# Designing a nanobody against a Cytophagales response regulator

The target is a response regulator from Cytophagales, possibly a single domain of it: MKSLYHVLIAEDDPFIRKVLRQTLKDDFDVVTKENGIEAVSWLEEGNPVDIILSDIQMPHLDGKGLIRTLRASPLFHKMPIIILSTYSDSATRIDFLKLGADDYVVKPFNPIEVKAKIMAVLRRAEANNPGSAS

The starting nanobody, numbered sequentially like the target, is: QVQLQESGGGLVQAGGSLRLSCAASGRIDSNSLEGWFRQAPGKEREFVAAVFLRNGDTYNADSVKGRFTISRDNAKNTVSLQMNSLKPEDTAVYYCAALSADRGGGGTYTYWGQGTQVTVSS

A model of the two together, with the target as the first chain:
């Protein structure tokens, strides 16, 4: 068994979920969920998660709601999160970064570039909080 | 806005080959993914293969790795799936899919074709 970083993906589009899982599975332990409610439930069940990829438009709990929920949690307030969005305008990107997102990716995207961004975010999270890895 | 039309399905003996084609009648963003899914009776639709249009990177499900090859002809706006070494478990309706951004709605939308039947007899 290899100890890999755990990636949680909250995305309601099955094409995106399947392609991302296929792209990431050799480098990460990947779990996919169809909405923010299922993603939060996965975290609350005590499952390990090192980074979240989240769509902004999902049924039940959207990406803004997910970020707010995580940042208000004493357990998950430092959880790295990358937003996947169809909005390419600077104002929307800035809004999500100010809300607490660690990165923002415009859909449609190259899945290999998403993998590179996951690694970059994880590297920054380790550098800023080296004791949290334990 | 995008309409997808599959062709190339049919009946084939185990070990044989088929080539599926999917023609798109509409604009697909070059930063888009196109691909194939399949659905056997009583089963959920499963991912088969995808290609990223801008650079041609391909992604295959493990069940078809080494046997199926996805390719894209940008000039003809078609995506193809070459299926070799076919097995009875490859029997399914094959759907072409294209991922696009919904610029007016702020989400993504997957466009699906109507499907083409592939039947592999033993």
């Amino acid at each position: 068994m290899k100890s890999l970083y755990h990636v949680l993906i909250a995305e309601d589009d099955p094409f995106i979920r399947k392609v991302l899982r296929q792209t990431l599975k050799d480098d990460f332990d990947v779990v996919t969920k169809e909405n923010g409610i299922e993603a939060v439930s996965w975290l609350e069940e005590g499952n390990p998660v090192d980074i979240i990829l989240s769509d902004i438009q999902m049924p039940h709990l959207d990406g803004k709601g997910l970020i707010r929920t995580l940042r208000a949690s004493p357990l998950f307030h430092k959880m790295p999160i990358i937003i996947l969005s169809t909005y390419s305008d600077s104002a929307t990107r800035i809004d999500f970064l100010k809300l607490g997102a660690d990165d923002y990716v415009v859909k449609p995207f190259n899945p290999i570039e998403v993998k590179a961004k996951i690694m970059a975010v994880l590297r920054r999270a380790e550098a800023n909080n080296p004791g949290s890895a334990s | 806005q995008v309409q997808l039309q599959e062709s190339g399905g049919g009946l084939v003996q185990a070990g044989g080959s088929l080539r599926l084609s999917c023609a798109a009648s509409g604009r697909i963003d070059s930063n888009s993914l196109e691909g194939w899914f399949r659905q056997a009776p009583g089963k959920e639709r499963e991912f088969v293969a995808a290609v990223f249009l801008r650079n041609g990177d391909t992604y295959n499900a493990d069940s078809v790795k080494g046997r199926f090859t996805i390719s894209r002809d940008n000039a003809k706006n078609t995506v193809s799936l070459q299926m070799n070494s076919l097995k009875p478990e490859d029997t399914a309706v094959y759907y072409c899919a294209a991922l696009s951004a919904d610029r007016g709605g702020g989400g993504t939308y997957t466009y699906w074709g109507q499907g083409t039947q592939v039947t592999v007899s033993s």

All structures and binding effects described here are computed, and none has been measured.

## 1. What happens when the binder takes F52→L and G107→D?

The pair is predicted to weaken binding. In the starting design, F52 in CDR2 rests against the target's F109 and N110, while the backbone of G107 in CDR3 hydrogen-bonds to the target's Q57 and T86.

The variant cannot be placed reliably, so its contacts are unknown. Leucine offers less flat surface than phenylalanine, and aspartate restricts a backbone that glycine leaves flexible. Either could be responsible, and the starting sequence remains the working design.

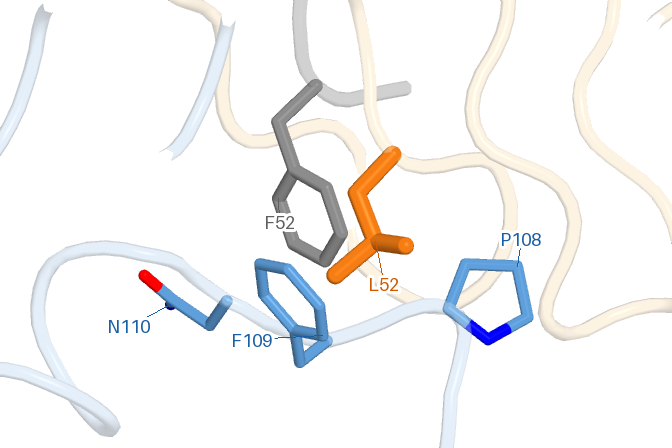
F52→L is shown near target P108, F109 and N110, with the old side chain gray, the new one orange and the target's residues blue. The close-ups each come from a single predicted structure, whose polar contacts are dashed; only those that persist from model to model count as bonds in the text.

## 2. How does the binder respond to L33→F and G106→F?

Predicted affinity decreases, and both mutations are dropped. L33 in CDR1 lies against target F15 and P111, and G106 in CDR3 makes a backbone hydrogen bond to target T86. No dependable complex emerges with the two rings in place. Phenylalanine suits hydrophobic surfaces, but one or both sites may lack room for it.

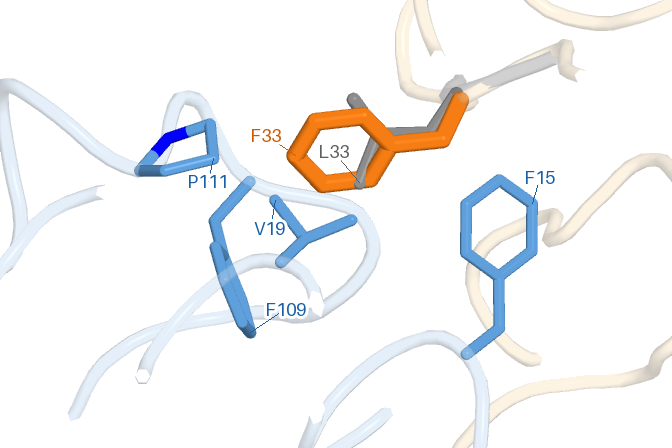
L33→F is shown near target F15, V19, F109 and P111, with the variant laid onto the earlier design's pose.

## 3. What follows from S32→L together with T108→D?

These mutations are predicted to destabilize the complex and are not kept. The binder's S32 in CDR1 touches target P108, and its T108 in CDR3 sits against target I16, T86 and K107.

Aspartate might seem a good partner for that lysine, but the target's acidic E11, D13 and D55 are also nearby. Repulsion is one possibility and crowding by leucine another, though the variant's position is too uncertain to tell.

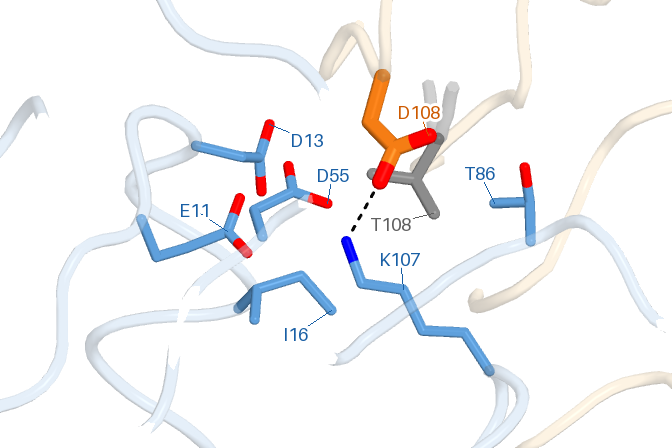
T108→D is shown among target E11, D13, I16, D55, T86 and K107.

## 4. What does D57→Y do on its own?

It is expected to reduce affinity, so the binder keeps D57. This CDR2 residue lies against target I112, which a tyrosine could in principle cover more fully. Instead, the model no longer settles on a binding mode. Since this is the only mutation, the loss traces to position 57, which may need a short side chain, a negative charge or both.

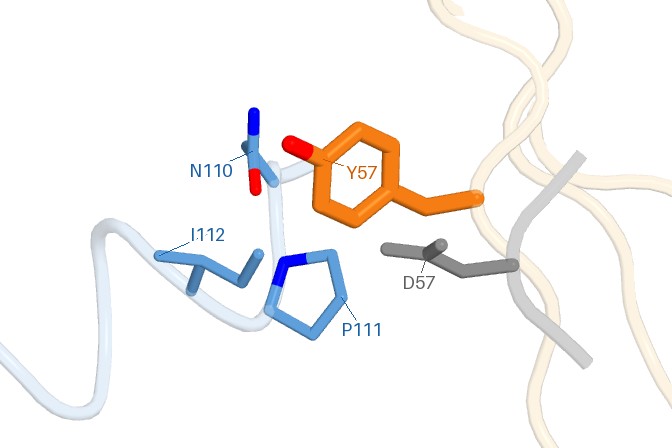
D57→Y is shown beside target N110, P111 and I112.

## 5. How do G35→D and G106→Q affect the complex?

Together they are predicted to destabilize it, and the working design is unchanged. G35 in CDR1 only grazes target F15, so aspartate would bring a charge close to a hydrophobic ring. Glutamine at 106 could disturb the backbone that bonds to target T86. Both explanations are tentative, because the variant has no trustworthy placement.

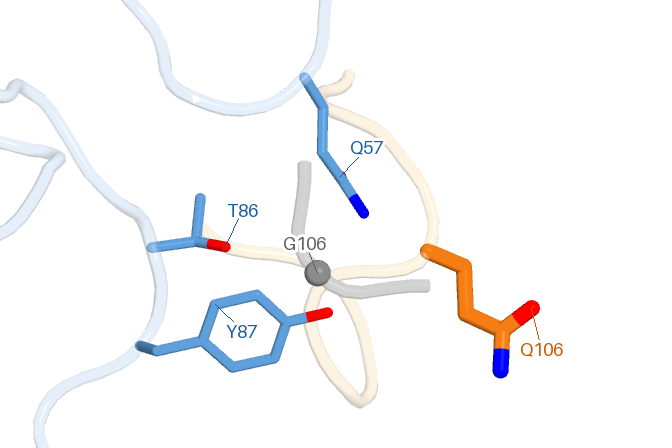
G106→Q is shown near target Q57, T86 and Y87, with the variant laid onto the earlier design's pose.

## 6. What comes of L33→G and L99→G?

The double mutation is predicted to weaken binding and is discarded. The binder's L33 contacts target F15 and P111, while L99 in CDR3 contacts target F15 and I16. Glycine strips away both side chains and loosens both loops. The variant finds no convincing fit, plausibly because F15 loses two hydrophobic partners at once.

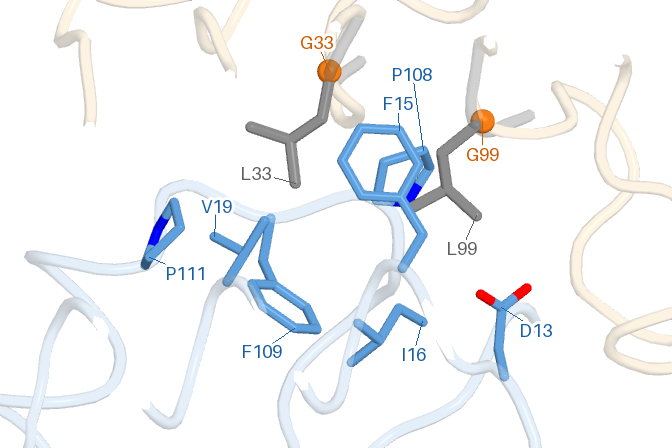
L99→G and L33→G are shown around target F15, I16, V19 and P111, with the variant laid onto the earlier design's pose.

## 7. Where do F52→N and T110→R take the design?

Predicted affinity decreases, and neither is carried forward. The binder's T110 in CDR3 does two jobs, hydrogen-bonding to target D13 and touching target F15. Arginine could pair with D13, but may be too long for the site. Asparagine meanwhile removes the ring that meets target F109. With the docking uncertain, neither effect can be confirmed.

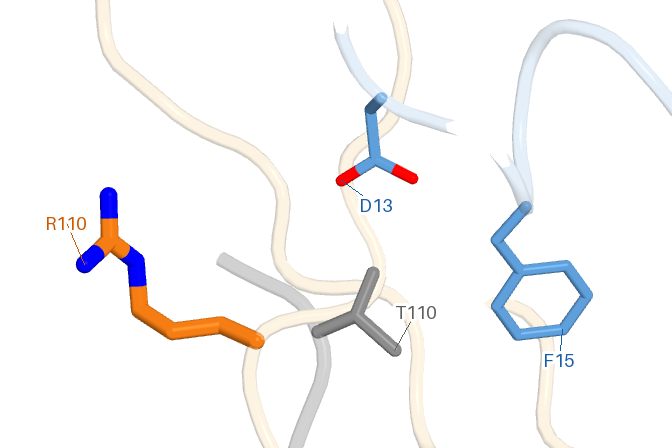
T110→R is shown near target D13 and F15, with the variant laid onto the earlier design's pose.

## 8. What if the binder receives F52→Q and T108→Q?

The two glutamines are expected to reduce affinity and are set aside. One replaces the aromatic face against target F109 and N110. The other replaces a compact, branched residue against target I16, T86 and K107. No reliable arrangement results, perhaps because flexible polar chains reproduce neither shape well.

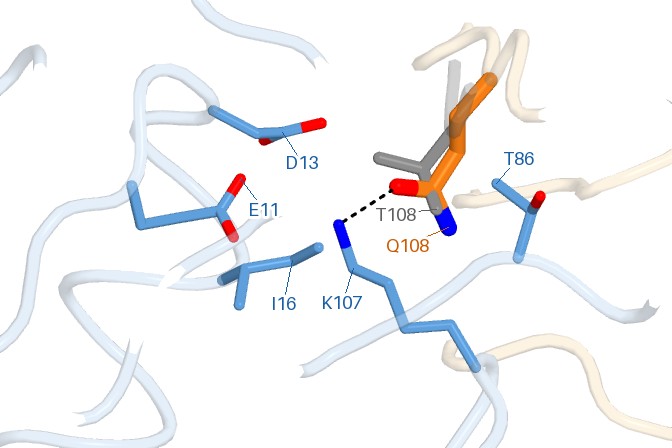
T108→Q is shown among target E11, D13, I16, T86 and K107.

## 9. How does the design fare with F52→V and T108→S?

This combination is predicted to weaken binding, so the starting sequence stays the working design. Valine remains hydrophobic but has less reach toward target F109. Serine keeps threonine's hydroxyl but lacks the methyl that could help it fit beside target I16. The complex again becomes uncertain, which suggests that shape matters as well as chemical class at one or both positions.

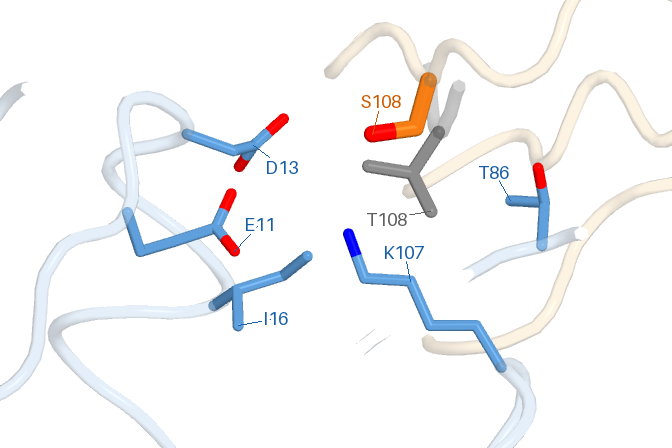
T108→S is shown among target E11, D13, I16, T86 and K107.

## 10. What is the effect of Y59→F with Y109→K?

Predicted affinity increases greatly, and this variant becomes the working design. The binder's Y59 in CDR2 hydrogen-bonds to target N110 and touches P111. F59 gives up that bond but nestles against target V19, T23, P111 and I112. Losing the hydroxyl probably lets the ring settle into this largely hydrophobic patch.

In CDR3, Y109 only brushes target D13, and K109 makes no lasting contact. The backbone bond from binder G107 to target Q57 also disappears. The contacts point toward F59, but the gain belongs to the pair.

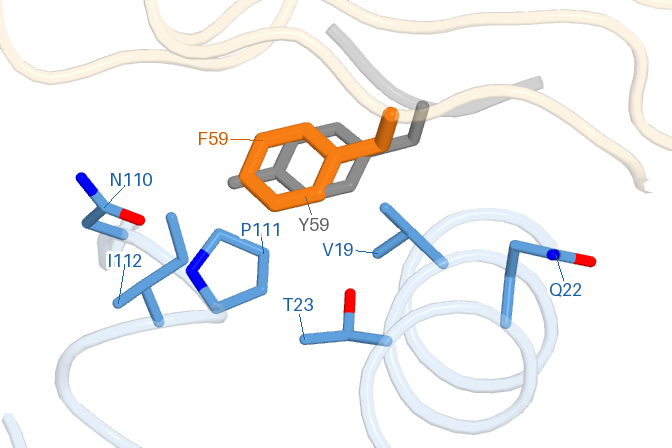
Y59→F is shown among target V19, Q22, T23, N110, P111 and I112.

## 11. What difference does G105→R make?

Predicted affinity is essentially unchanged, and the working design keeps its glycine. This CDR3 position has only glancing contact with target Q57 and Y87, before and after the mutation. It appears to lie at the rim, where a long charged side chain fits without finding a useful partner.

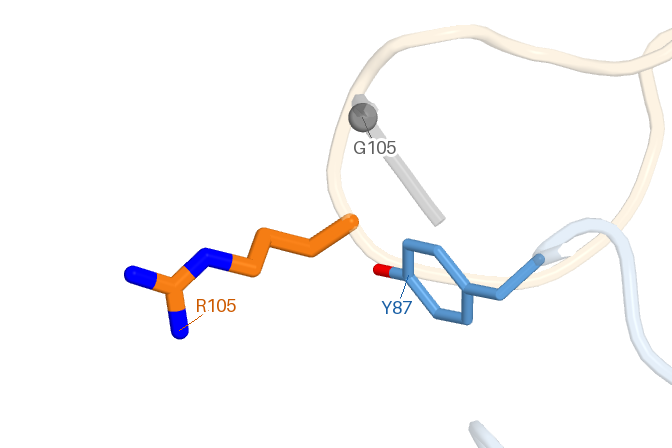
G105→R is shown near target Y87.

## 12. What happens with L99→F?

The mutation is expected to leave affinity about the same, so L99 stays. Phenylalanine preserves leucine's contacts with target F15 and I16 and also reaches target K107 and P108. The site evidently accepts either hydrophobic residue, but touching more of the target does not necessarily improve a design.

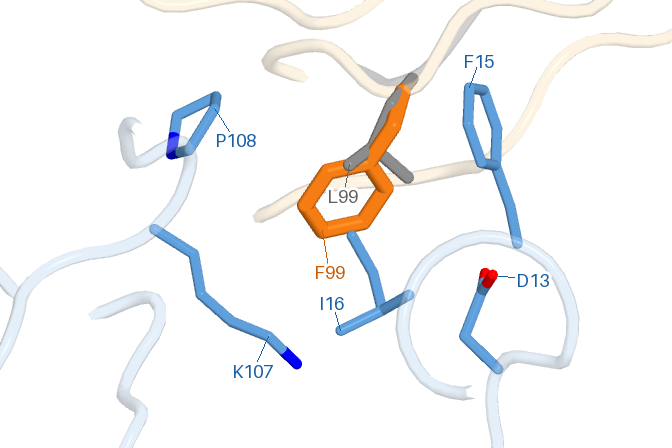
L99→F is shown among target D13, F15, I16, K107 and P108.

## 13. How do F59→Y and A101→L play out?

They are predicted to weaken binding sharply and are rejected. Tyrosine regains the hydrogen bond to target N110 and still touches P111 and I112, but loses V19 and T23. In CDR3, A101 contacts target T86 and P108, whereas L101 retains only T86. Elsewhere, binder N31 gains contact with target P108, and binder D57 loses target I112.

This agrees with trial 10 in suggesting that hydrophobic burial at 59 is worth more than the hydrogen bond, although L101 may share the blame.

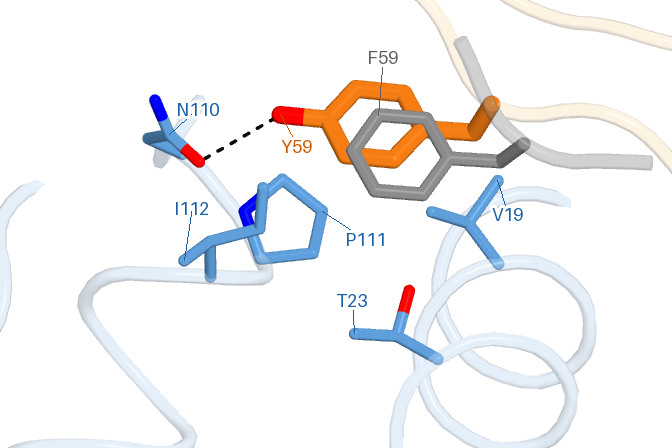
F59→Y is shown among target V19, T23, N110, P111 and I112.

## 14. What results from F52→Q and T108→K?

The pair is predicted to destabilize the complex severely, and the working design stands. The binder's F52 contacts target F109 and N110, and its T108 now contacts target I16 and T86. Lysine could seek the nearby acidic residues, but also brings length and positive charge close to target K107. The variant has no credible placement, so this effect cannot be separated from the loss of the ring.

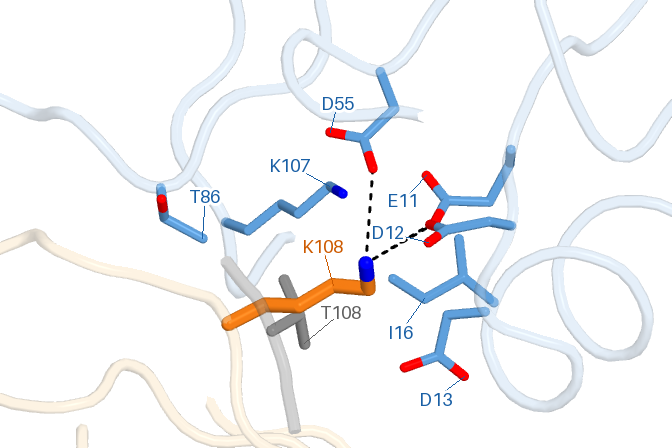
T108→K is shown among target E11, D12, D13, I16, D55, T86 and K107.

## 15. How does the complex respond to D57→T and A97→L?

Predicted affinity decreases steeply, and both mutations are left behind. In the working design, the binder's D57 hydrogen-bonds to target N110 as well as touching I112, and A97 in CDR3 sits against target F15. Threonine may fail to reproduce the bond, and leucine may crowd F15. The variant's binding mode is too doubtful to decide between them.

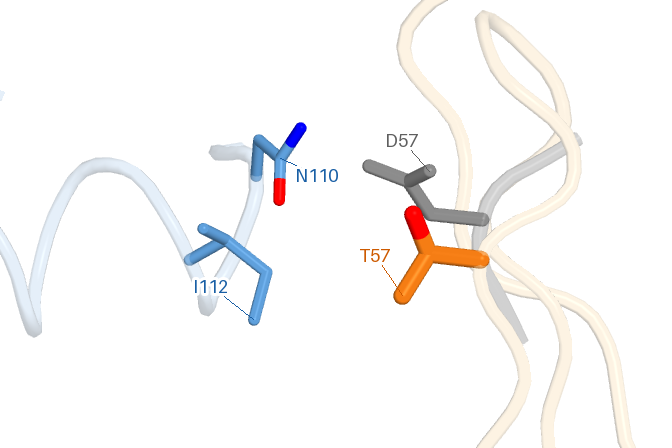
D57→T is shown beside target N110 and I112.

## 16. What do R54→S and G104→R bring?

They are predicted to strengthen binding, and both enter the working design. Neither position 54 in CDR2 nor 104 in CDR3 holds a steady contact with the target, before or after. Elsewhere, binder S32 gains contact with target P108, and binder T108 forms a hydrogen bond to target D13. An indirect effect on loop shape or charge distribution is plausible, but the contacts do not reveal which mutation matters.

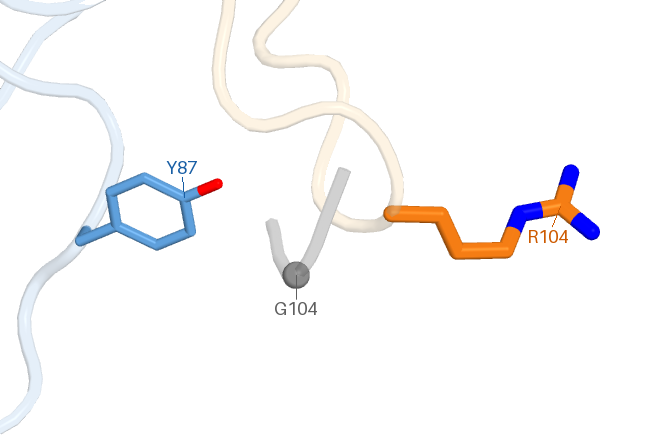
G104→R is shown near target Y87.

## 17. What does E34→D do?

It is expected to enhance affinity and joins the working design. This CDR1 residue keeps its charge, becomes one carbon shorter and still only skims target F15.

The changes lie around it. Binder N31 trades a hydrogen bond to the backbone of target P108 for close packing against that residue, and binder T108 gains contacts with target T86 and P108. Binder S32 loses target P108, and the G105 backbone loses a bond to target Q57. The shorter side chain may let the loops resettle, though these exchanges do not clearly explain the gain.

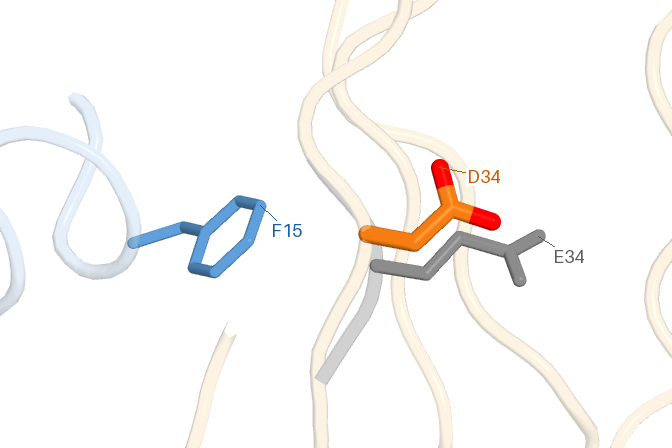
E34→D is shown beside target F15.

## What the target wants from a binder

The best design overall carries E34→D, R54→S, Y59→F, G104→R and Y109→K. It has a confidently modelled interface and is predicted to bind far more strongly than the starting nanobody.

Its sequence is: QVQLQESGGGLVQAGGSLRLSCAASGRIDSNSLDGWFRQAPGKEREFVAAVFLSNGDTFNADSVKGRFTISRDNAKNTVSLQMNSLKPEDTAVYYCAALSADRRGGGTKTYWGQGTQVTVSS

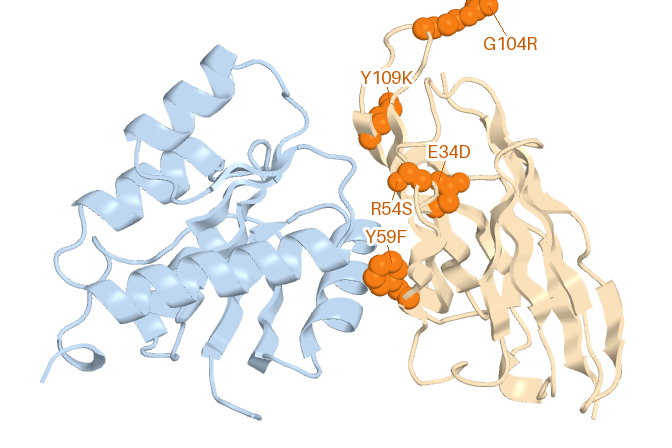
The whole final complex is shown with the target pale blue, the binder pale orange and the side chains that differ from the start as orange spheres.

The predictions favor hydrophobic cover for the target's helical surface. Binder L33, F37 and L99 surround target F15, with phenylalanine also tolerated at 99. Framework F47 meets target K18, V19 and Q22. At binder position 59, the favored designs have phenylalanine against target T23, P111 and I112.

Along the target's loops, the predictions favor keeping the binder's aromatic F52 against F109 and N110, and its compact T108 against T86, K107 and P108. Every replacement at those two positions fares worse, though always alongside another mutation.

Polar contacts complete the modelled interface. Binder D57 bonds to target N110, T110 to target D13 and the N60 backbone to target Q22, while D62 forms a salt bridge with target K25. Away from these anchors, the predictions favor aspartate at binder position 34 and the S54 and R104 pair.

The predictions argue against tyrosine at binder position 57 and against removing both leucines at 33 and 99. Less directly, since the evidence comes from paired mutations, they discourage restoring the hydroxyl at 59, replacing T110 with arginine, or enlarging the small residues at 35, 97, 101, 106 and 107.